This site on a DUF1476 domain-containing protein from Rhizobium asks a binder to cover exposed hydrophobic side chains on a largely helical surface while accommodating the acidic and basic residues crowded around them. The binder is an antibody Fv. All structures and binding outcomes here come from a model, and none from measurement.

Target sequence: MADLGDRKKAMEDQYFQDAERSIKLKSRMDRLLAQWIAGLIGRDDVAGYGAEITDARFKGGGDAGVLSKAISDLQAAGQNVSEQDVSAKMSEFLVEAAGQP

Starting design: VH: DVQLQESGPSLVKPSQTLSLTCSVTGDSITSRIWSWIRKFPGNRLEYMGYVIDDGTAFYNPSLKSRISITRDTSKNQYYLDLNSVTTEDTATYYCANVQGDYWGQGTLVTVSA VL: DIVLTQSPATLSVTPGNSVSLSCRASQSVSNFFHWYQQKSHESPRLLIKAASKRASGIPSRFSGSGSGTDFTLSINSVETEDFGMYFCQQLHDFTITFGGGTKLEIK

Computed backbone of the complex, before any changes:
Amino acid sequence: MADLGDRKKAMEDQYFQDAERSIKLKSRMDRLLAQWIAGLIGRDDVAGYGAEITDARFKGGGDAGVLSKAISDLQAAGQNVSEQDVSAKMSEFLVEAAGQP
Amino acid sequence: DVQLQESGPSLVKPSQTLSLTCSVTGDSITSRIWSWIRKFPGNRLEYMGYVIDDGTAFYNPSLKSRISITRDTSKNQYYLDLNSVTTEDTATYYCANVQGDYWGQGTLVTVSA
Amino acid sequence: DIVLTQSPATLSVTPGNSVSLSCRASQSVSNFFHWYQQKSHESPRLLIKAASKRASGIPSRFSGSGSGTDFTLSINSVETEDFGMYFCQQLHDFTITFGGGTKLEIK
């Protein structure tokens, strides 16, 4: 059985050859991530938080910017999370996003 | 057969809003990601932004305070609004899908008093 | 912001000869990388997508290579209709930028 890391790489390889598919996949992942974090930090404006996550992607060089913002916001809200915890969640949401029609 | 056609004014005065329409035929506007690009005098291309299938738009940070890209799925059109234009916004404006397979013919917009 | 540097700015060639155009990215863009041709008074035309895949209808004399930061467009046996501007584009992680262009002109 391929683990989540193997499935993530296979999905990324498929989408790297189609910029439109890559953008859609990453946008869905960011939305799922924003929903999860907004719930943990008590942010009622989920759509507004989603826009902040997207902005971090543009300004922070992609996934790395999103990861950095996610860690910062969770820690500022007192959540005990590691970089590995957040990265694992991002991988889970990427797989979930790829399964959406 | 997918076709894109830009339409809008060819002359806009400084400080006004430049508004352009891209009409798409041969495909549903929700099936692709659509963008605006401009070419300045001197052959420099600048990517302005794009709108994805759920209507979310993404913008070049250098334009973020002035740009809006929206769409109307019932008309199969998407739009560019660029606020507070100056003569430096004089360019040929293109609509295109993000993958770059389909481009409109381009429309020259001159910003002049 | 990812900067694409194209070289040379101008390339003069006699039809029948082969040329290579270079584009260098300031950071890795993997293979999210396209080449476009633009002739006078025309819209850009996609030549190569994903660094190495010819777009539909593009003659086999055009080929692309490279990944990461260093990319090359090769034109084998240049024809008179090939003269014009060539642009590279990166599309890495939602960001999209163009190179400054290479003008291919008759020698």
């Amino acid at each position: 059985m391929a683990d989540l890391g193997d499935r993530k790489k296979a999905m990324e390889d498929q989408y790297f050859q189609d910029a439109e598919r890559s953008i859609k996949l990453k946008s869905r992942m960011d939305r799922l991530l924003a929903q999860w974090i907004a719930g943990l930090i008590g942010r009622d404006d989920v759509a507004g938080y989603g826009a902040e996550i997207t902005d971090a992607r543009f300004k922070g060089g992609g996934d790395a910017g999103v990861l950095s913002k996610a860690i910062s916001d969770l820690q500022a809200a007192g959540q005990n999370v590691s970089e590995q915890d957040v990265s694992a969640k991002m991988s889970e949401f990427l797989v979930e996003a790829a399964g959406q029609p | 057969d997918v076709q894109l056609q830009e339409s809008g004014p060819s002359l806009v005065k400084p400080s006004q809003t430049l508004s352009l329409t891209c009409s798409v035929t041969g495909d549903s506007i929700t099936s692709r990601i659509w963008s605006w690009i401009r070419k300045f005098p001197g052959n420099r291309l600048e990517y302005m932004g794009y709108v994805i299938d759920d209507g979310t738009a993404f913008y070049n940070p250098s334009l973020k305070s002035r740009i809006s890209i929206t769409r109307d799925t019932s008309k199969n059109q998407y739009y560019l609004d660029l606020n507070s234009v100056t003569t430096e916004d004089t360019a040929t404006y293109y609509c295109a899908n993000v993958q770059g397979d389909y481009w409109g013919q381009g429309t020259l917009v001159t910003v002049s008093a | 912001d990812i900067v694409l540097t194209q070289s040379p700015a101008t390339l003069s060639v006699t039809p029948g000869n082969s040329v290579s155009l270079s584009c260098r990215a300031s950071q890795s863009v993997s293979n999210f990388f396209h080449w476009y041709q633009q002739k006078s008074h025309e819209s850009p035309r996609l030549l190569i997508k994903a660094a190495s895949k010819r777009a539909s209808g593009i003659p086999s004399r055009f080929s692309g290579s490279g990944s990461g930061t260093d990319f090359t467009l090769s034109i084998n046996s240049v024809e008179t209709e090939d003269f014009g501007m060539y642009f590279c584009q990166q599309l890495h992680d939602f960001t999209i930028t163009f190179g400054g262009g290479t003008k291919l002109e008759i020698k």

Numbering is sequential along each chain. H: and L: mark the binder's heavy and light chains, and unprefixed residues belong to the target. Each trial modifies the best design so far, the incumbent, and is compared with it.

Seemingly, the H:I33D + H:D54V + H:F58G variant has far lower predicted affinity than the starting design. In the incumbent, H:I33 in CDR-H1 packs against E20, I23 and K24, while in CDR-H2, H:D54 forms a salt bridge with R31 and H:F58 covers T54 and F58. The variant has no reliable pose. Placing an acid near E20, removing a charge pair and deleting a ring could each contribute.

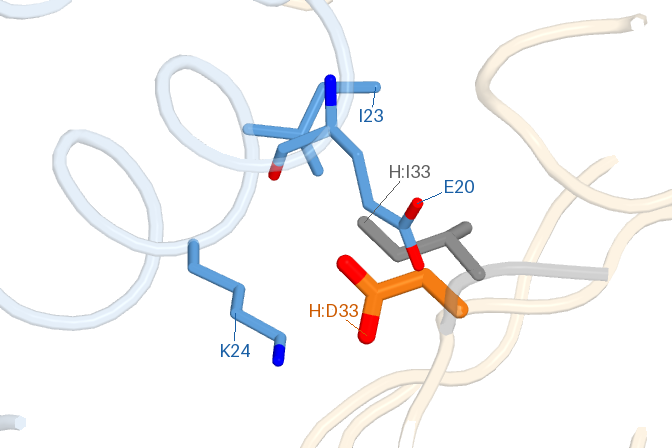
H:I33D beside E20, I23 and K24, with the old side chain gray, the new one orange and target residues blue. Here and below, any dashes link polar atoms that lie close in one sampled model; the description keeps to bonds found in a majority of the models.

When introduced into this binder, L:K53R + L:D93V impairs predicted binding. Arginine at L:53 in CDR-L2 keeps the hydrogen bond to Q17 and adds packing there. Valine at L:93 in CDR-L3 still touches G62 but gives up the salt bridges to K26 and R57, and framework H:K64 loses its pairing with D55. The lost charge pairs probably outweigh any relief from removing an acid near D63.

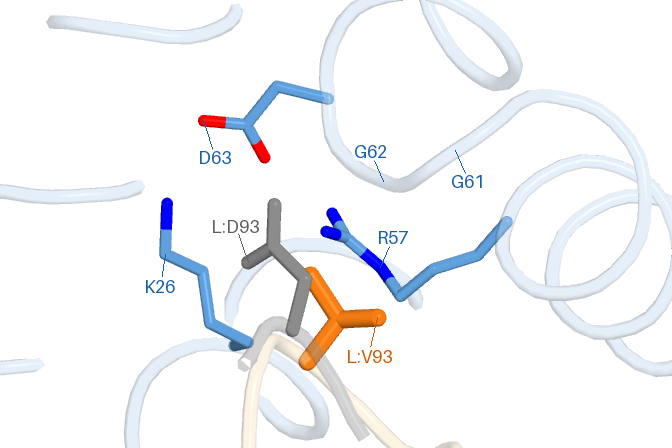
L:D93V with K26, R57, G61, G62 and D63.

Consider L:F94L, which tends to improve modelled binding. Leucine at this CDR-L3 position reaches the same residues as phenylalanine: I23, K26, S27, R57 and F58. Elsewhere, H:P61 gains packing on F58 and H:V98 on I23, while L:L91 leaves A19. The smaller side chain may let the heavy chain settle closer. This variant becomes the incumbent.

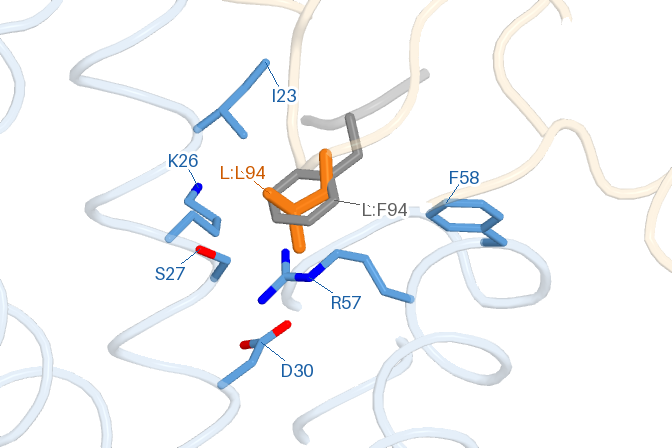
L:F94L among I23, K26, S27, D30, R57 and F58.

According to the model, L:Q27H + L:S30L + L:L94W sharply decreases binding. In CDR-L1, L:Q27 only grazes G61 and L:S30 has no lasting contact, whereas L:L94 is closely surrounded. Crowding by tryptophan is a plausible cause, but the variant cannot be placed with confidence and no substitution is isolated.

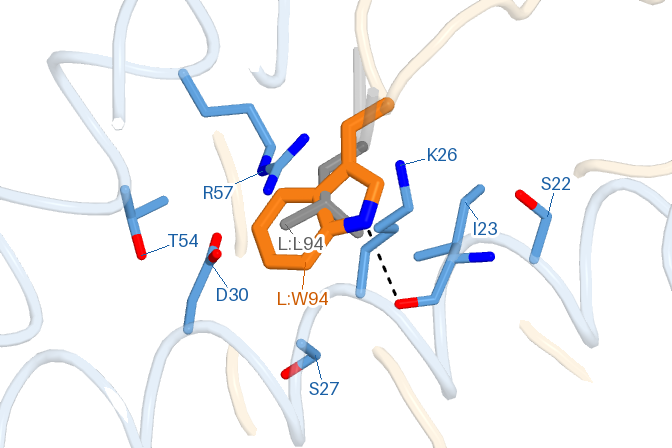
L:L94W with S22, I23, K26, S27, D30, T54 and R57.

The H:I52T + H:Y59R + L:F32L variant is predicted to bind less tightly than the incumbent. The CDR-H2 substitutions thin out marginal contacts with S27 and F58. In CDR-L1, leucine at L:32 trades the ring's packing on F16 and S22 for Q17, D18 and A19, a more polar patch that may suit it less. L:L94 also loses S27, although L:D93 gains a hydrogen bond to the D63 backbone.

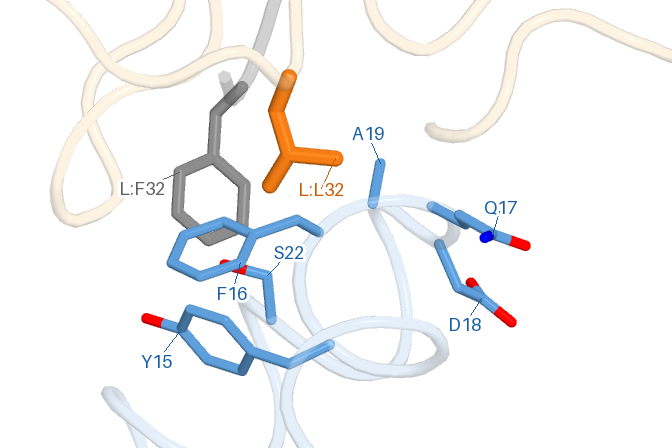
L:F32L near Y15, F16, Q17, D18, A19 and S22.

For H:Y50F + H:F58V + L:L94F, computed affinity appears lower than the incumbent's. H:50 in CDR-H2 still packs on I23 without its hydroxyl, and valine at H:58 moves from S27 and T54 to F58. L:94 keeps its partners, but restoring phenylalanine reverses an earlier gain and probably explains part of the decline.

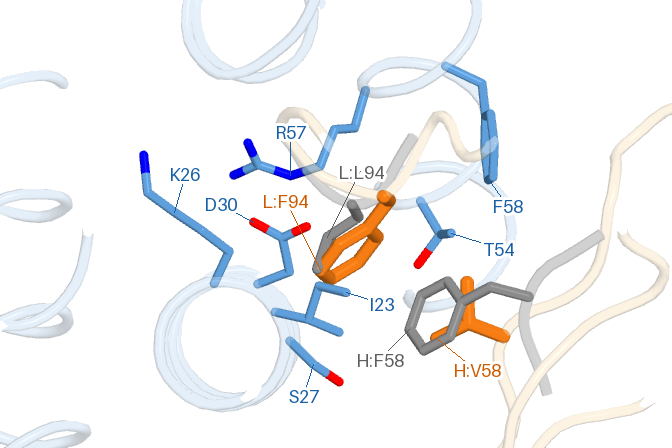
L:L94F and H:F58V with I23, K26, S27, D30, T54, R57 and F58.

Introducing H:Y50S + L:D93S severely impairs predicted binding. Serine is too short to replace the tyrosine ring on I23 and lacks the charge that pairs L:D93 with K26 and R57. No dependable pose emerges, so the share of each loss is unknown.

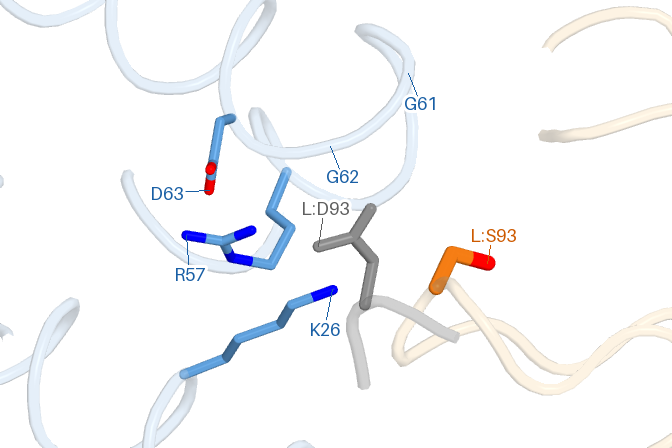
L:D93S with K26, R57, G61, G62 and D63.

Take H:I52L + H:N97R, which tends to strengthen computed binding. Leucine turns a glancing contact with I23 into real packing. Arginine at H:97 in CDR-H3 loses asparagine's hydrogen bond to E20 and finds no steady partner. Yet E20 gains a salt bridge from H:R32, packing from H:V98 and a hydrogen bond from H:Q99. These gains seem to outweigh lost contacts at A19, I23 and S27, though neither substitution can be credited alone. Both are carried forward.

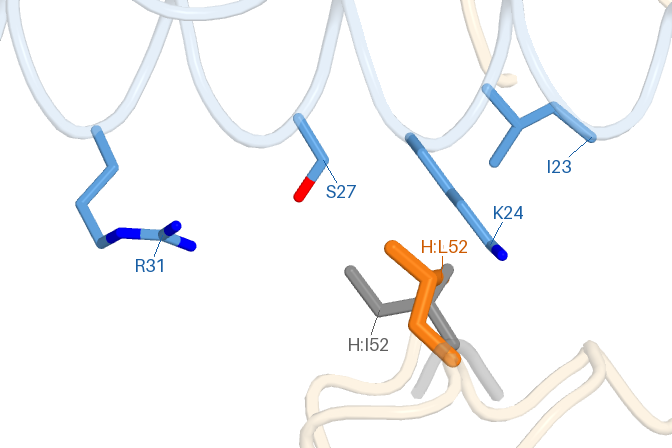
H:I52L beside I23, K24, S27 and R31.

In the model, L:T95R leaves binding essentially unaffected. Threonine and arginine both pack on F58 from CDR-L3, and the added charge finds no partner. The incumbent stands.

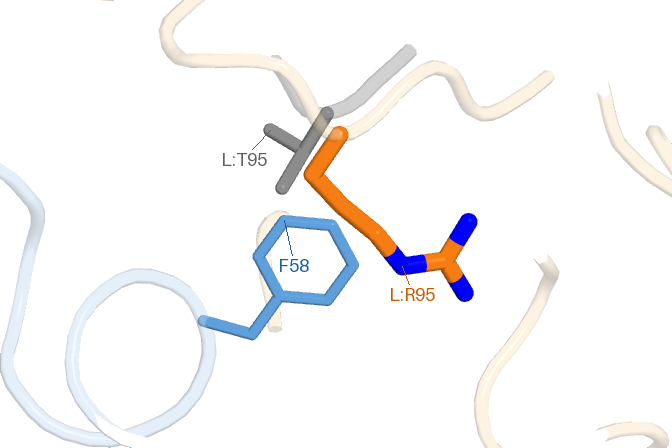
L:T95R beside F58.

The H:S31I + L:A50I variant is expected to bind about as tightly as the incumbent. H:31 in CDR-H1 goes from brushing E20 and K24 to a backbone hydrogen bond with K24, and L:50 in CDR-L2 now packs on Q17. Hydrophobic bulk beside these polar residues apparently offers little, and neither substitution is kept.

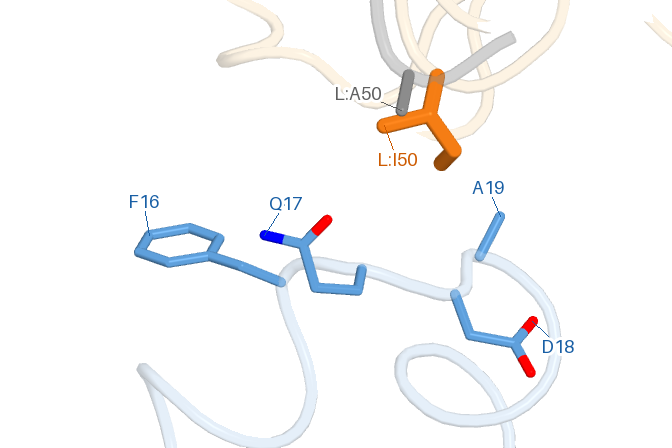
L:A50I near F16, Q17, D18 and A19.

With H:Y50G + L:F32L + L:L91E, predicted affinity falls far below the incumbent's. Glycine abandons I23 and H:L52 loses it too, while H:F58 shifts there from S27 and T54. Leucine at L:32 keeps F16 but exchanges A19 and S22 for Q17 and D18. Glutamate at L:91 in CDR-L3 still packs on A19, which offers its charge nothing. The disrupted cover over I23 and the unpaired acid are both likely costs.

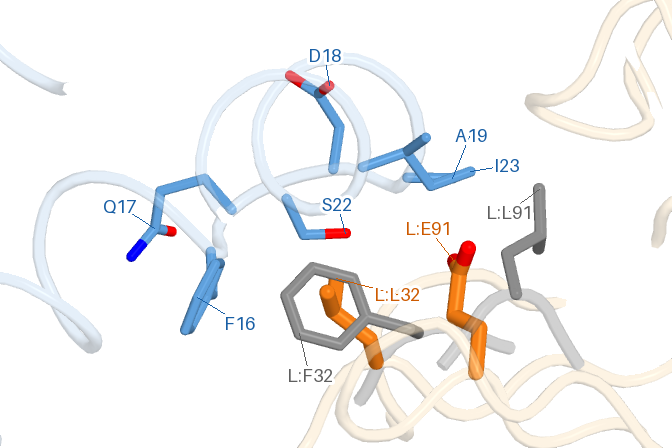
L:F32L and L:L91E with F16, Q17, D18, A19, S22 and I23.

Placed in this binder, H:D54R + H:Y59L greatly weakens modelled binding. H:59 remains marginal to F58, but H:54 now brings a positive charge close to R31 where there was a salt bridge. That reversal is the likelier cause. Packing also shifts, with L:F32 losing A19 and L:L94 losing F58.

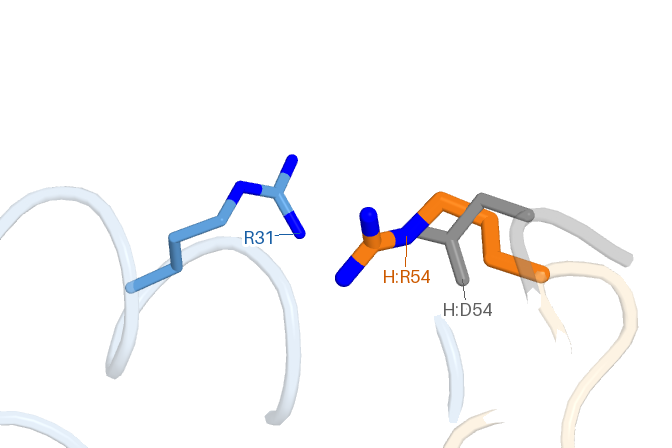
H:D54R beside R31.

Consider H:F58I + H:Q99D + L:T95R, which tends to improve predicted binding. Isoleucine at H:58 leaves S27 and T54 for F58, which L:R95 also touches. H:R32 adds packing on E20 and L:L94 regains S27, while L:D93 loses packing on G62. Aspartate at H:99 in CDR-H3 gives up glutamine's hydrogen bond and sets a like charge near E20, so the contacts explain the gain poorly. L:T95R alone was neutral, and valine at H:58 made the same shift in a weaker variant. The whole set enters the incumbent.

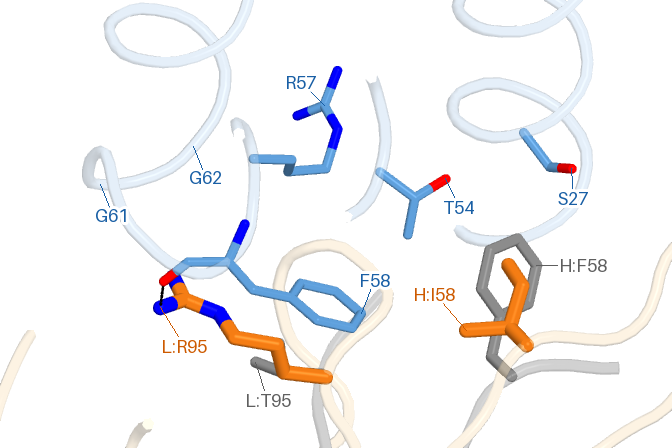
H:F58I and L:T95R with S27, T54, R57, F58, G61 and G62.

According to the model, H:I33K decreases binding drastically. H:I33 packs on E20, I23 and K24 and hydrogen-bonds to E20 through its backbone; the lysine variant has no trustworthy pose. Although lysine might pair with E20, the position seems to need a compact nonpolar group, and nearby K24 could repel it.

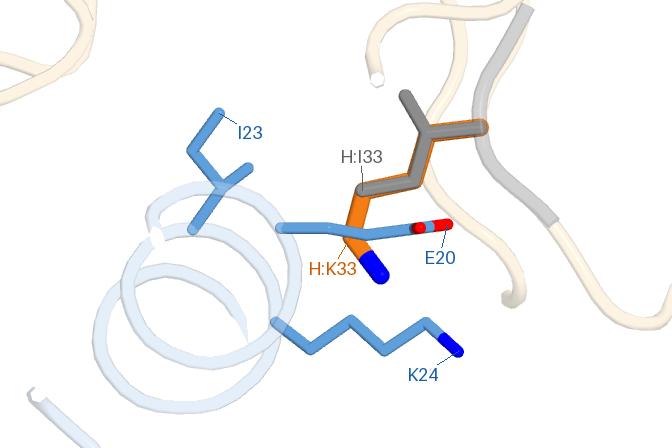
H:I33K laid onto the incumbent's pose, with E20, I23 and K24.

The H:I33W + H:D54E + L:L94I variant is computed to bind far less tightly than the incumbent. It enlarges the side chain against E20, I23 and K24, lengthens the acid facing R31, and moves the branch point of the residue between I23 and F58. Charges are preserved, suggesting a problem of shape, but without a reliable pose it cannot be located.

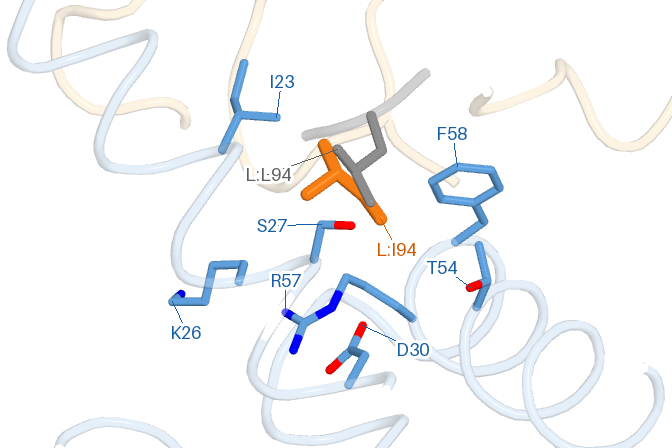
L:L94I among I23, K26, S27, D30, T54, R57 and F58.

Seemingly, H:I33Y gives much lower predicted affinity than the incumbent. Tyrosine keeps packing on E20 and I23 but loses K24 and the backbone hydrogen bond. H:D53 loses packing on K24 and its salt bridge with R28, and H:R32 loses packing on E20. A new hydrogen bond from H:T56 to R31 does not compensate. The larger ring probably displaces its neighbors.

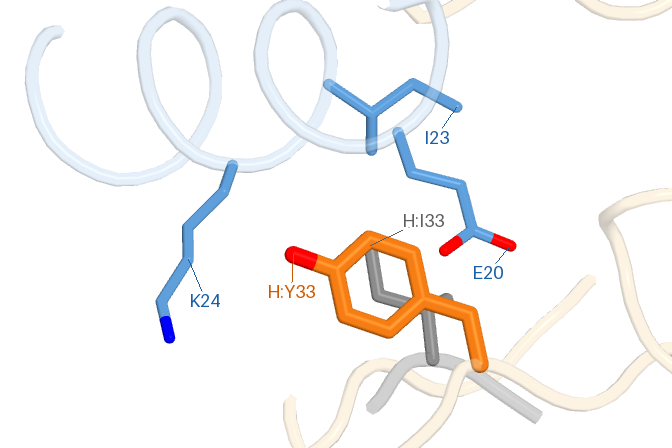
H:I33Y beside E20, I23 and K24.

The best design overall carries H:I52L + H:F58I + H:N97R + H:Q99D + L:F94L + L:T95R. Its modelled interface is confident, and it is predicted to bind far better than the start.

Final design: VH: DVQLQESGPSLVKPSQTLSLTCSVTGDSITSRIWSWIRKFPGNRLEYMGYVLDDGTAIYNPSLKSRISITRDTSKNQYYLDLNSVTTEDTATYYCARVDGDYWGQGTLVTVSA VL: DIVLTQSPATLSVTPGNSVSLSCRASQSVSNFFHWYQQKSHESPRLLIKAASKRASGIPSRFSGSGSGTDFTLSINSVETEDFGMYFCQQLHDLRITFGGGTKLEIK

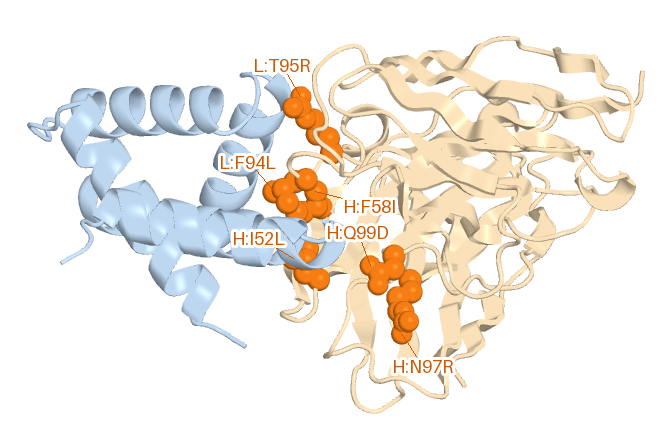
The whole final complex, target pale blue and binder pale orange, with side chains that differ from the start as orange spheres.

The predictions favor closely fitted nonpolar side chains around I23 and F58. Single substitutions give the firmest evidence: isoleucine over lysine or tyrosine at H:33, and leucine over phenylalanine at L:94. Combined substitutions suggest keeping rings at H:50 against I23 and at L:32 against F16, and are compatible with leucine at H:52 and isoleucine at H:58.

Around that core, the predictions favor complementary charges: H:D54 for R31, L:D93 for K26 and R57, and, in the final model, H:D53 for K24 and R28 and H:R32 for E20. H:D99 is carried along without evidence that it helps. Added bulk at H:31, L:50 and L:95 brings no evident predicted gain. The modelled outcomes argue against large aromatics at H:33 or L:94, charge at H:33, cutting back H:Y50, and neutralizing or reversing the acids that face the target's basic residues.